Researcher: A tyrosine on a loop stands out in the largely helical site on our target, a DUF86 domain-containing protein from Hyphomicrobiales.

The target sequence is: MAREFRHALGDTLEAIAGIERATTGKSFEDYQSDWLLKHAVQRAIEIISEASRALPEDVKAIRPEVPWPQVRTIGNVLRHEYHGLSDRIIWGVVIDELPALKMAILVLNEKFGSP

The starting minibinder, 69 residues long, is: SEAAERAYAELRRIVREGGPTLEELQELKASFIGAMQADPDNIDVELRRGFLKIHAMYDEQAEEDARQQ

Computed backbone of the complex, before any changes:
């Protein structure tokens, strides 16, 4: 059966691009105080997480430096209140983790993705 | 921080003593949360990465256990 994961790569890149456009030039304090921005970033991260679940293990193995289990489960962090920490955790992911994920997904998209 | 160092020491101890159970993973998750709460404005990258790793390990183990029930 043909695997239907190629659109998941595009969905991931689109969500990352959306986060990048919305967060460029902003501080954590800007993020924390902006209800709309927080919800947009949270939704985009959920899209990234769900898209990763569609990727086969052999595709993920091409970029093993990506912490795929953490990507897969980040949505649970969003849904749990950790004593007010969730905003700080998510912002840290945006700043410190998304650039490397983007590069890995670009490589996979070049190899397997839709036009 | 001292709280972060204690959380990592606990993780190393549990792994050395035969690998984590769900209860141990939950305790580790709480320890990492406590370390982050101790200074929430200065959460370093490695502490956040450790928390996310433990969280993922817990979630995946819990899913695996549910499938085998």
């Amino acid at each position: 059966m043909a695997r239907e994961f190629r659109h998941a790569l595009g969905d991931t890149l689109e969500a990352i691009a959306g986060i990048e456009r919305a967060t460029t030039g902003k501080s954590f304090e800007d993020y924390q105080s902006d209800w709309l921005l927080k919800h947009a970033v949270q939704r985009a991260i959920e899209i990234i997480s769900e898209a990763s679940r569609a990727l086969p293990e052999d595709v993920k193995a091409i970029r093993p430096e990506v912490p795929w289990p953490q990507v897969r489960t980040i949505g649970n962090v969003l849904r749990h209140e950790y004593h007010g920490l969730s905003d700080r955790i998510i912002w840290g992911v945006v700043i410190d983790e998304l650039p490397a994920l983007k590069m890995a997904i670009l490589v996979l998209n070049e190899k397997f993705g839709s036009p | 921080s001292e709280a972060a160092e204690r959380a990592y020491a606990e993780l190393r101890r549990i792994v050395r003593e035969g690998g984590p159970t769900l209860e141990e993973l939950q305790e580790l998750k709480a320890s990492f949360i406590g370390a982050m709460q101790a200074d929430p404005d200065n959460i370093d990258v490695e502490l956040r990465r450790g928390f996310l790793k433990i969280h993922a390990m817990y979630d995946e183990q819990a899913e695996e256990d549910a499938r085998q029930q």

Modeller: Every structure and outcome here is a computational prediction, and none comes from an assay. The residues we discuss from position 69 upward are the target's, and lower ones are the binder's unless marked otherwise. Each variant is built on and compared with the best design so far, the template.

Researcher: Lys29 in helix 2 grazes target Tyr82. His55 in helix 3 hydrogen-bonds to that tyrosine and packs against it, Asn76 and Val77. Is Lys29 to Tyr with His55 to Trp harmful or helpful?

Modeller: Harmful, the prediction says. Both new rings meet Tyr82, and Trp55 also reaches His80, but the hydrogen bond goes and Phe51 loses Val77. The added bulk may disturb neighbouring packing.

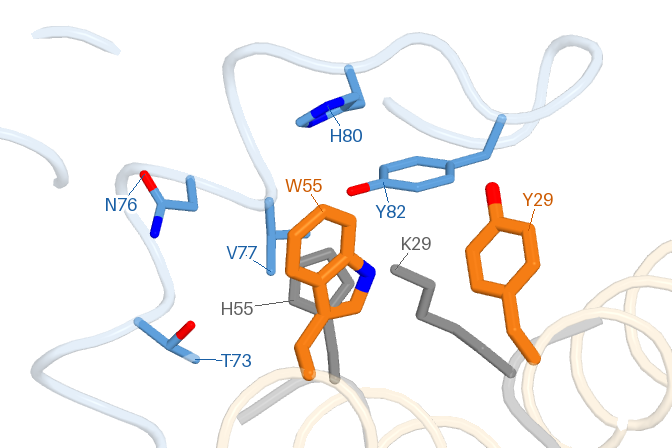
His55 to Trp and Lys29 to Tyr near Asn76, Val77 and Tyr82, with old side chains gray, new ones orange and target residues blue. Dashes in these pictures mark polar contacts in a single prediction; the text follows the consensus of the predictions, so the two can differ.

Researcher: In helix 3, Arg49 forms a salt bridge with Glu97, while Leu52 brushes Gln70 and several hydrophobic target residues. How would binding shift with Arg49 to Lys and Leu52 to Thr?

Modeller: It is predicted to weaken greatly. Lys49 touches Glu97 without the bridge, which passes to Arg48, and Thr52 makes only glancing contacts. Lysine's shorter reach and threonine's smaller nonpolar surface could both contribute.

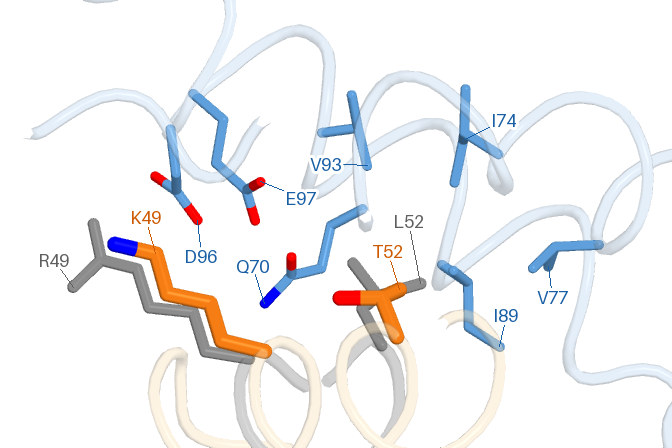
Leu52 to Thr and Arg49 to Lys, with target Gln70, Ile74, Val93 and Glu97.

Researcher: Met36 in helix 2 rests on Leu85 and Ile89. Arg48 in helix 3 lies against Ile89 and Gly92 and pairs with Asp96. Classify Met36 to Trp plus Arg48 to His as affinity-enhancing, affinity-reducing or neutral.

Modeller: Strongly affinity-reducing, as modelled. Both positions lose Ile89, and His48 hydrogen-bonds to Glu97 but has no salt bridge to Asp96. Rigid rings may follow this surface less well than flexible chains.

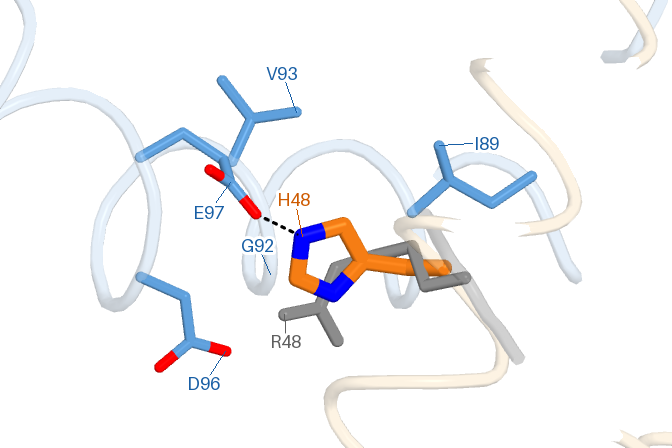
Arg48 to His, with target Ile89, Gly92, Asp96 and Glu97.

Researcher: Asp59 in helix 3 contacts Thr73 and hydrogen-bonds to Asn76. Should Asp59 to Val bind worse than the template?

Modeller: Yes, far worse by prediction. The variant has no reliable placement on the target, so there are no contacts to explain it. This template may depend on the aspartate's hydrogen bond.

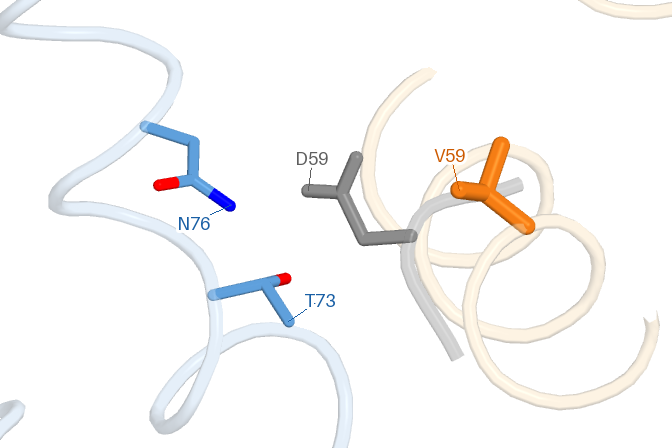
Asp59 to Val laid onto the earlier design's pose, beside target Thr73 and Asn76.

Researcher: Back to Arg48, with its Ile89 and Gly92 packing and its Asp96 bridge. Is Arg48 to Phe an upgrade?

Modeller: No, a predicted downgrade. Phe48 keeps that packing and adds Val93 and Glu97, but cannot form a salt bridge. Beside two target acids, nonpolar contact seems a poor substitute for positive charge.

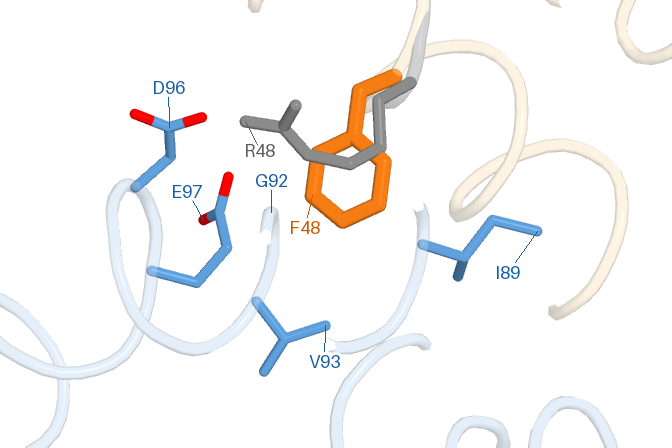
Arg48 to Phe, with target Ile89, Val93, Asp96 and Glu97.

Researcher: His55 sits against Asn76, Val77 and Tyr82, while Tyr58 on the same helix has no stable target contact. Is His55 to Asn with Tyr58 to Val harmful or helpful?

Modeller: Helpful, by prediction, and both mutations enter the template. Asn55 hydrogen-bonds to the backbone of Thr73 and touches Asn76. Lys29 now packs against and hydrogen-bonds to Tyr82, and Leu52 settles on Gln70. The compact amide may fit better here, though its effect cannot be separated from that of Val58.

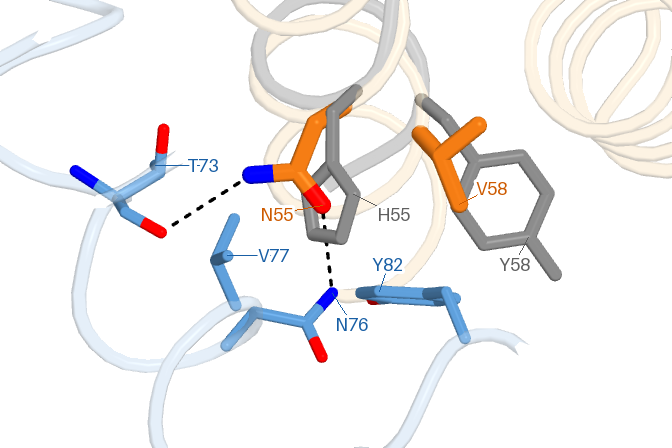
His55 to Asn and Tyr58 to Val, with target Thr73, Asn76, Val77 and Tyr82.

Researcher: Glu60 in helix 3 now only skims Pro69 and Arg72. How would binding shift with Glu60 to Gln?

Modeller: It is not expected to shift, so the template stays. Gln60 has no lasting target contact, and there was probably little to lose.

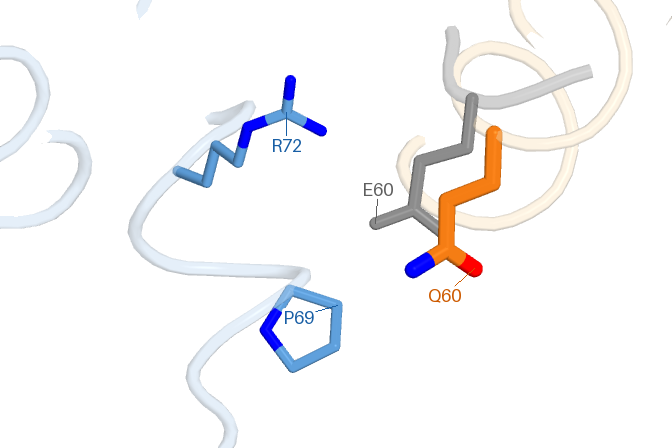
Glu60 to Gln, with target Pro69 and Arg72.

Researcher: Ile33 in helix 2 leans on Tyr82, and Arg49 bridges to Glu97. How would you classify Ile33 to Ala with Arg49 to Lys?

Modeller: Affinity-reducing, as computed. Ala33 leaves Tyr82 and merely brushes Leu85, while Lys49 hardly reaches Glu97. Phe51 and Asn55 also lose some packing. Either shortened side chain could be responsible.

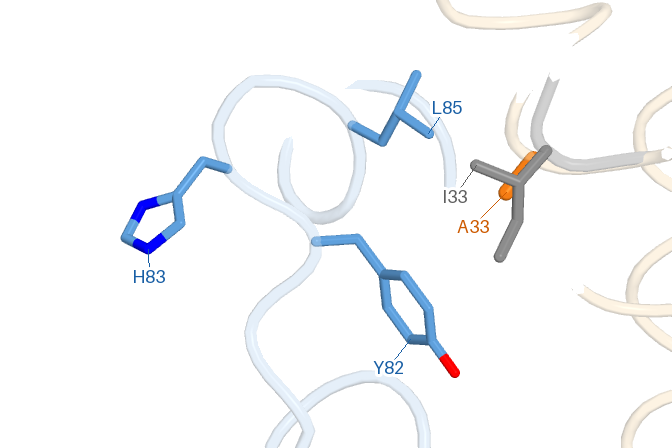
Ile33 to Ala, with target Tyr82, His83 and Leu85.

Researcher: Glu63 in helix 3 makes a salt bridge with Arg72. Should Glu63 to Gln bind worse than the template?

Modeller: No, it is predicted to bind about the same. Gln63 scarcely contacts Arg72, which suggests that this bridge, at the edge of the site, contributes little.

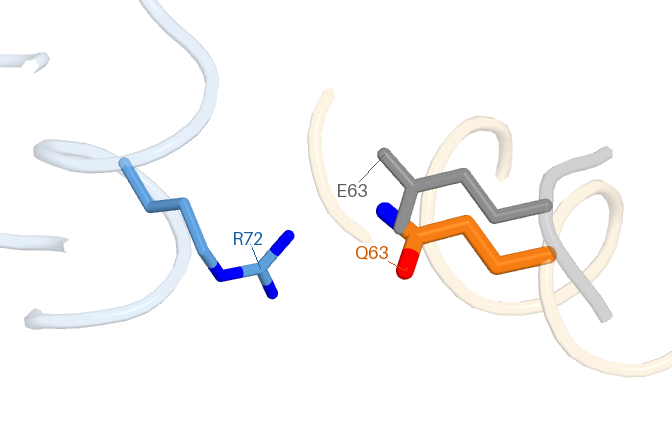
Glu63 to Gln, with target Arg72.

Researcher: With Ile33 on Tyr82 and Glu63 paired to Arg72, is Ile33 to Arg plus Glu63 to Arg an upgrade?

Modeller: More of a sidegrade, as modelled. Arg33 gains a salt bridge to Glu81 and Arg48 one to Glu97, but Lys29 loses Tyr82, and Arg63 puts positive charge beside Arg72. Gains and losses may cancel.

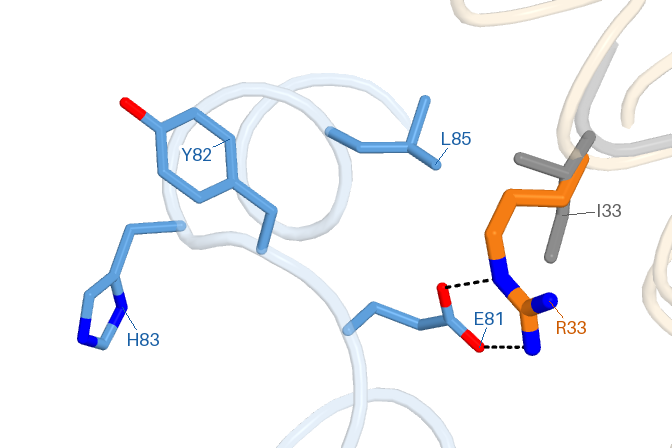
Ile33 to Arg, with target Glu81, Tyr82, His83 and Leu85.

Researcher: Asp41, in a binder loop, pairs with Arg88, and Glu60 grazes Pro69 and Arg72. Is Asp41 to Lys with Glu60 to Met harmful or helpful?

Modeller: Neither, the prediction suggests. Lys41 lies against Arg88 with no salt bridge, and Met60 remains peripheral. The loop's ion pair may be worth little, as is common where water competes.

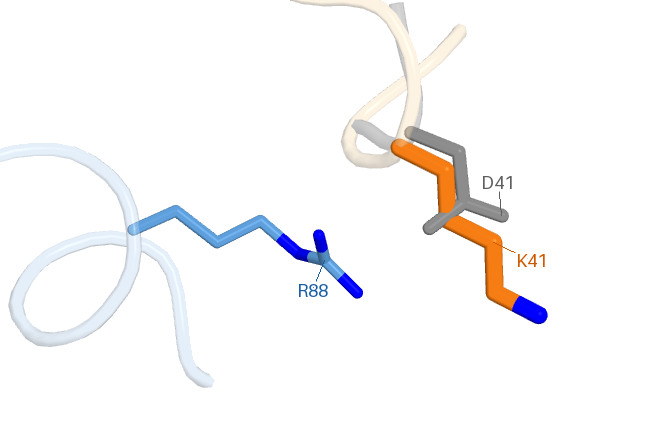
Asp41 to Lys, with target Arg88.

Researcher: In the template carrying Asn55 and Val58, Asp59 touches Thr73 and hydrogen-bonds to Asn76. How would binding shift with Asp59 to Val here?

Modeller: It is predicted to strengthen, and Val59 joins the template. Valine packs against Thr73 and Asn76, and Glu60 gains a salt bridge to Arg72. The same mutation fares far worse alongside His55 and Tyr58, so context matters. Perhaps once Asn55 anchors this stretch, position 59 can give up its hydrogen bond and avoid the cost of partly burying a charge.

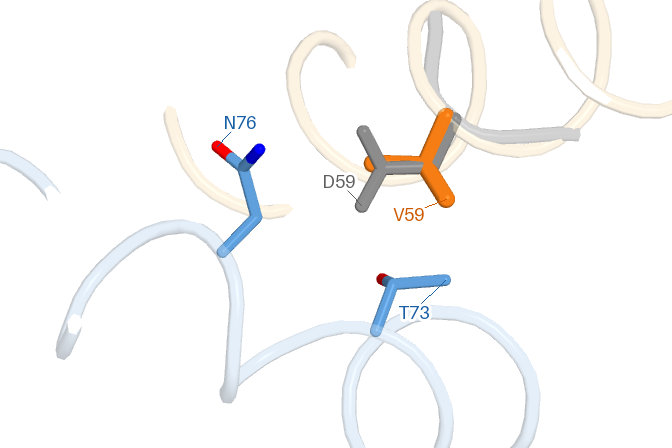
Asp59 to Val, with target Thr73 and Asn76.

Researcher: Arg49 still bridges to Glu97, and Glu63 to Arg72. Classify Arg49 to Lys with Glu63 to Gln.

Modeller: Affinity-reducing, by prediction. Both bridges disappear, although Arg48 picks up Glu97. Since Glu63 to Gln alone is neutral on the previous template, suspicion falls on the lysine, which lacks arginine's broad hydrogen-bonding head.

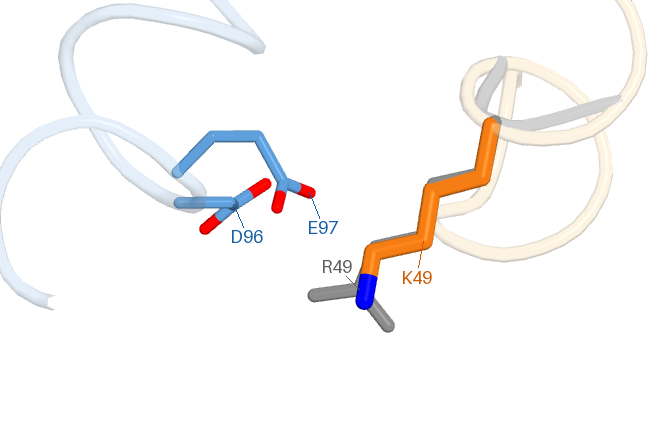
Arg49 to Lys, with target Asp96 and Glu97.

Researcher: Leu52 rests against Gln70. For deciding what to keep, should Leu52 to Ala bind worse than the template?

Modeller: Yes, worse as computed. Ala52 still meets Gln70 and Arg48 even gains interactions, so the contacts do not explain it. Leucine may fill space near the hydrophobic target residues that alanine leaves empty.

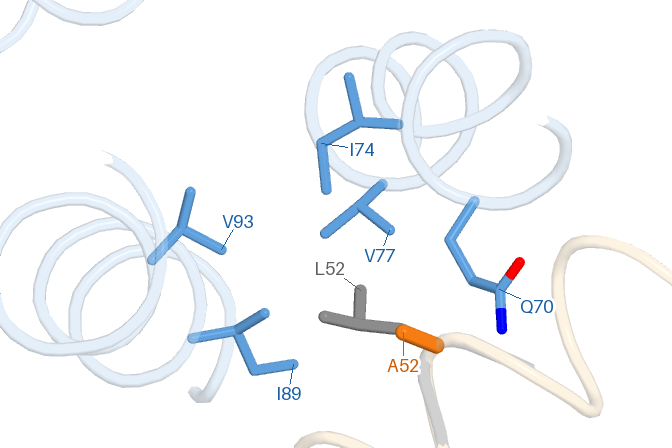
Leu52 to Ala, with target Gln70, Ile74, Val77, Ile89 and Val93.

Researcher: Gln37 in helix 2 contacts His83 and Leu85, and Val59 contacts Thr73 and Asn76. Is Gln37 to Asn with Val59 to Leu an upgrade?

Modeller: No, a predicted sidegrade. Asn37 keeps only Leu85, Leu59 keeps both partners, and Asn55 loses its hold on Thr73 and Asn76. The larger leucine may compensate, or those contacts may be dispensable here.

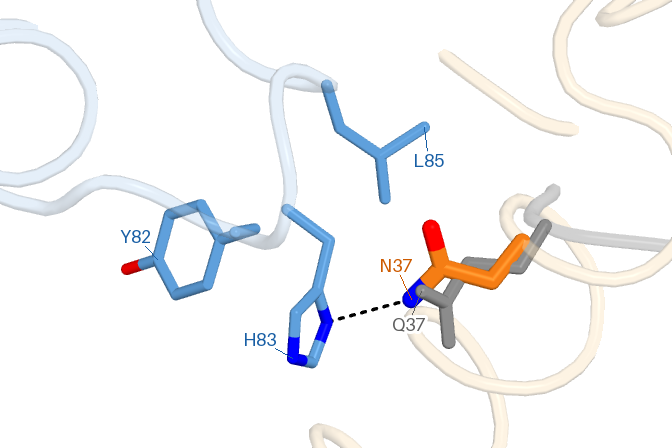
Gln37 to Asn, with target Tyr82, His83 and Leu85.

Researcher: Phe51 in helix 3 sits among Val77, Tyr82 and Ile89, while Glu60 pairs with Arg72. Is Phe51 to Gln with Glu60 to Arg harmful or helpful?

Modeller: Very harmful, by prediction, and no trustworthy bound arrangement emerges. Taking an aromatic ring from a hydrophobic cluster is a plausible cause, but so is repulsion between Arg60 and Arg72.

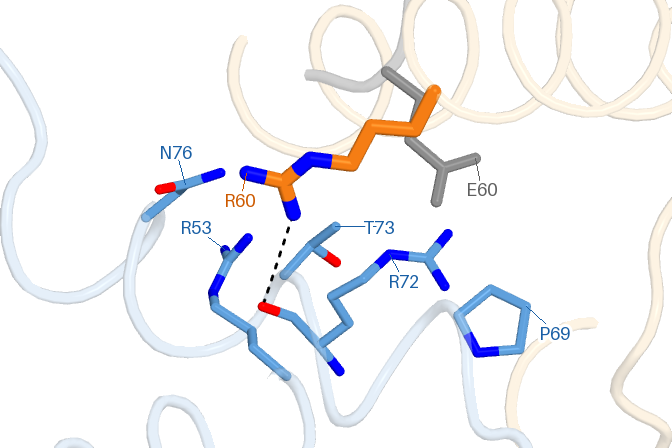
Glu60 to Arg, with the target's Arg53, Pro69, Arg72 and Thr73.

Researcher: Val45, early in helix 3, touches Asp96. How would binding shift with Val45 to Pro?

Modeller: No shift is expected. Pro45 only brushes Asp96. Proline is often tolerated in a helix's first turn, where its missing backbone hydrogen is not needed, which may apply here.

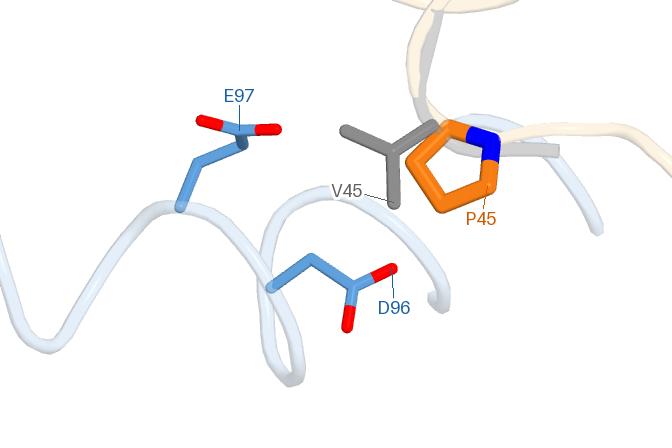
Val45 to Pro, with target Asp96 and Glu97.

Researcher: Gln37 lies against His83 and Leu85. Is Gln37 to Glu affinity-enhancing, affinity-reducing or neutral?

Modeller: Neutral, as modelled. Glu37 keeps both contacts and adds a hydrogen bond to His83, whose benefit may be offset by stripping water from the charge.

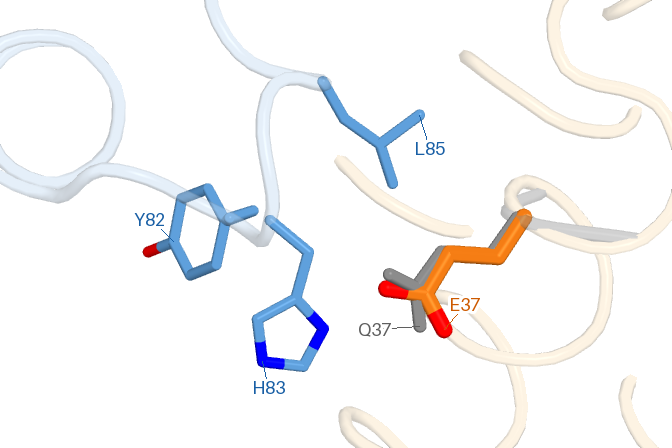
Gln37 to Glu, with target Tyr82, His83 and Leu85.

Researcher: Arg49 pairs with Glu97, and Ala56 in helix 3 sits against Pro69, Gln70 and Thr73. Should Arg49 to Tyr with Ala56 to His bind worse than the template?

Modeller: Yes, it is predicted to be far worse, with no dependable placement on the target. Tyrosine cannot supply the salt bridge, and histidine may be too large for alanine's space, but neither effect is isolated.

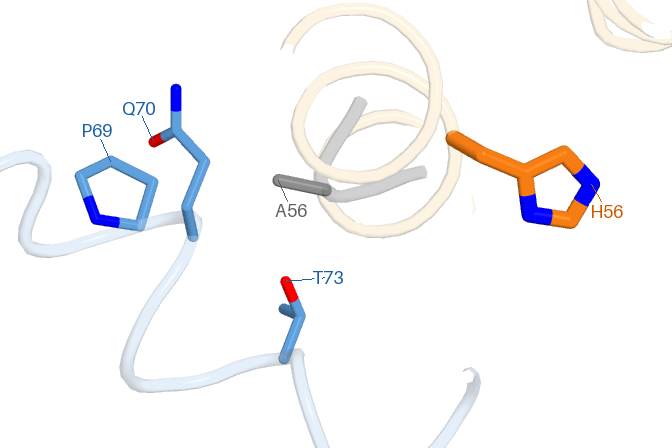
Ala56 to His laid onto the earlier design's pose, beside target Pro69, Gln70 and Thr73.

Researcher: Which design is best overall?

Modeller: The one carrying His55 to Asn, Tyr58 to Val and Asp59 to Val. It is predicted to bind far better than the start, and its interface is modelled with confidence.

Its sequence is: SEAAERAYAELRRIVREGGPTLEELQELKASFIGAMQADPDNIDVELRRGFLKINAMVVEQAEEDARQQ

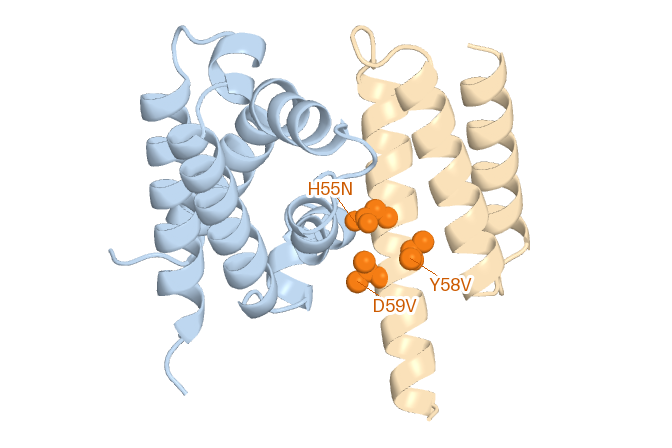
The final complex, with the target pale blue, the binder pale orange and side chains that differ from the start as orange spheres.

Researcher: What does this target want from a binder?

Modeller: The predictions favor a hydrophobic centre, with binder Ile33, Met36 and Phe51 covering target Val77, Tyr82, Leu85 and Ile89, though the evidence for each comes from paired mutations. Position 52 does better with leucine than alanine. Arginines at 48 and 49 suit the acidic patch of Asp96 and Glu97. Along Thr73 and Asn76, the preference is for a compact polar Asn55, a small Ala56 and an aliphatic residue at 59, where valine helps only with Asn55 and Val58 already in place.

Positions 37, 41, 45 and 63 look more forgiving. The predictions argue against replacing either arginine, shrinking the central hydrophobic side chains or making Phe51 polar, and they suggest caution with bulky rings at 55 and 56 or a positive charge at 60.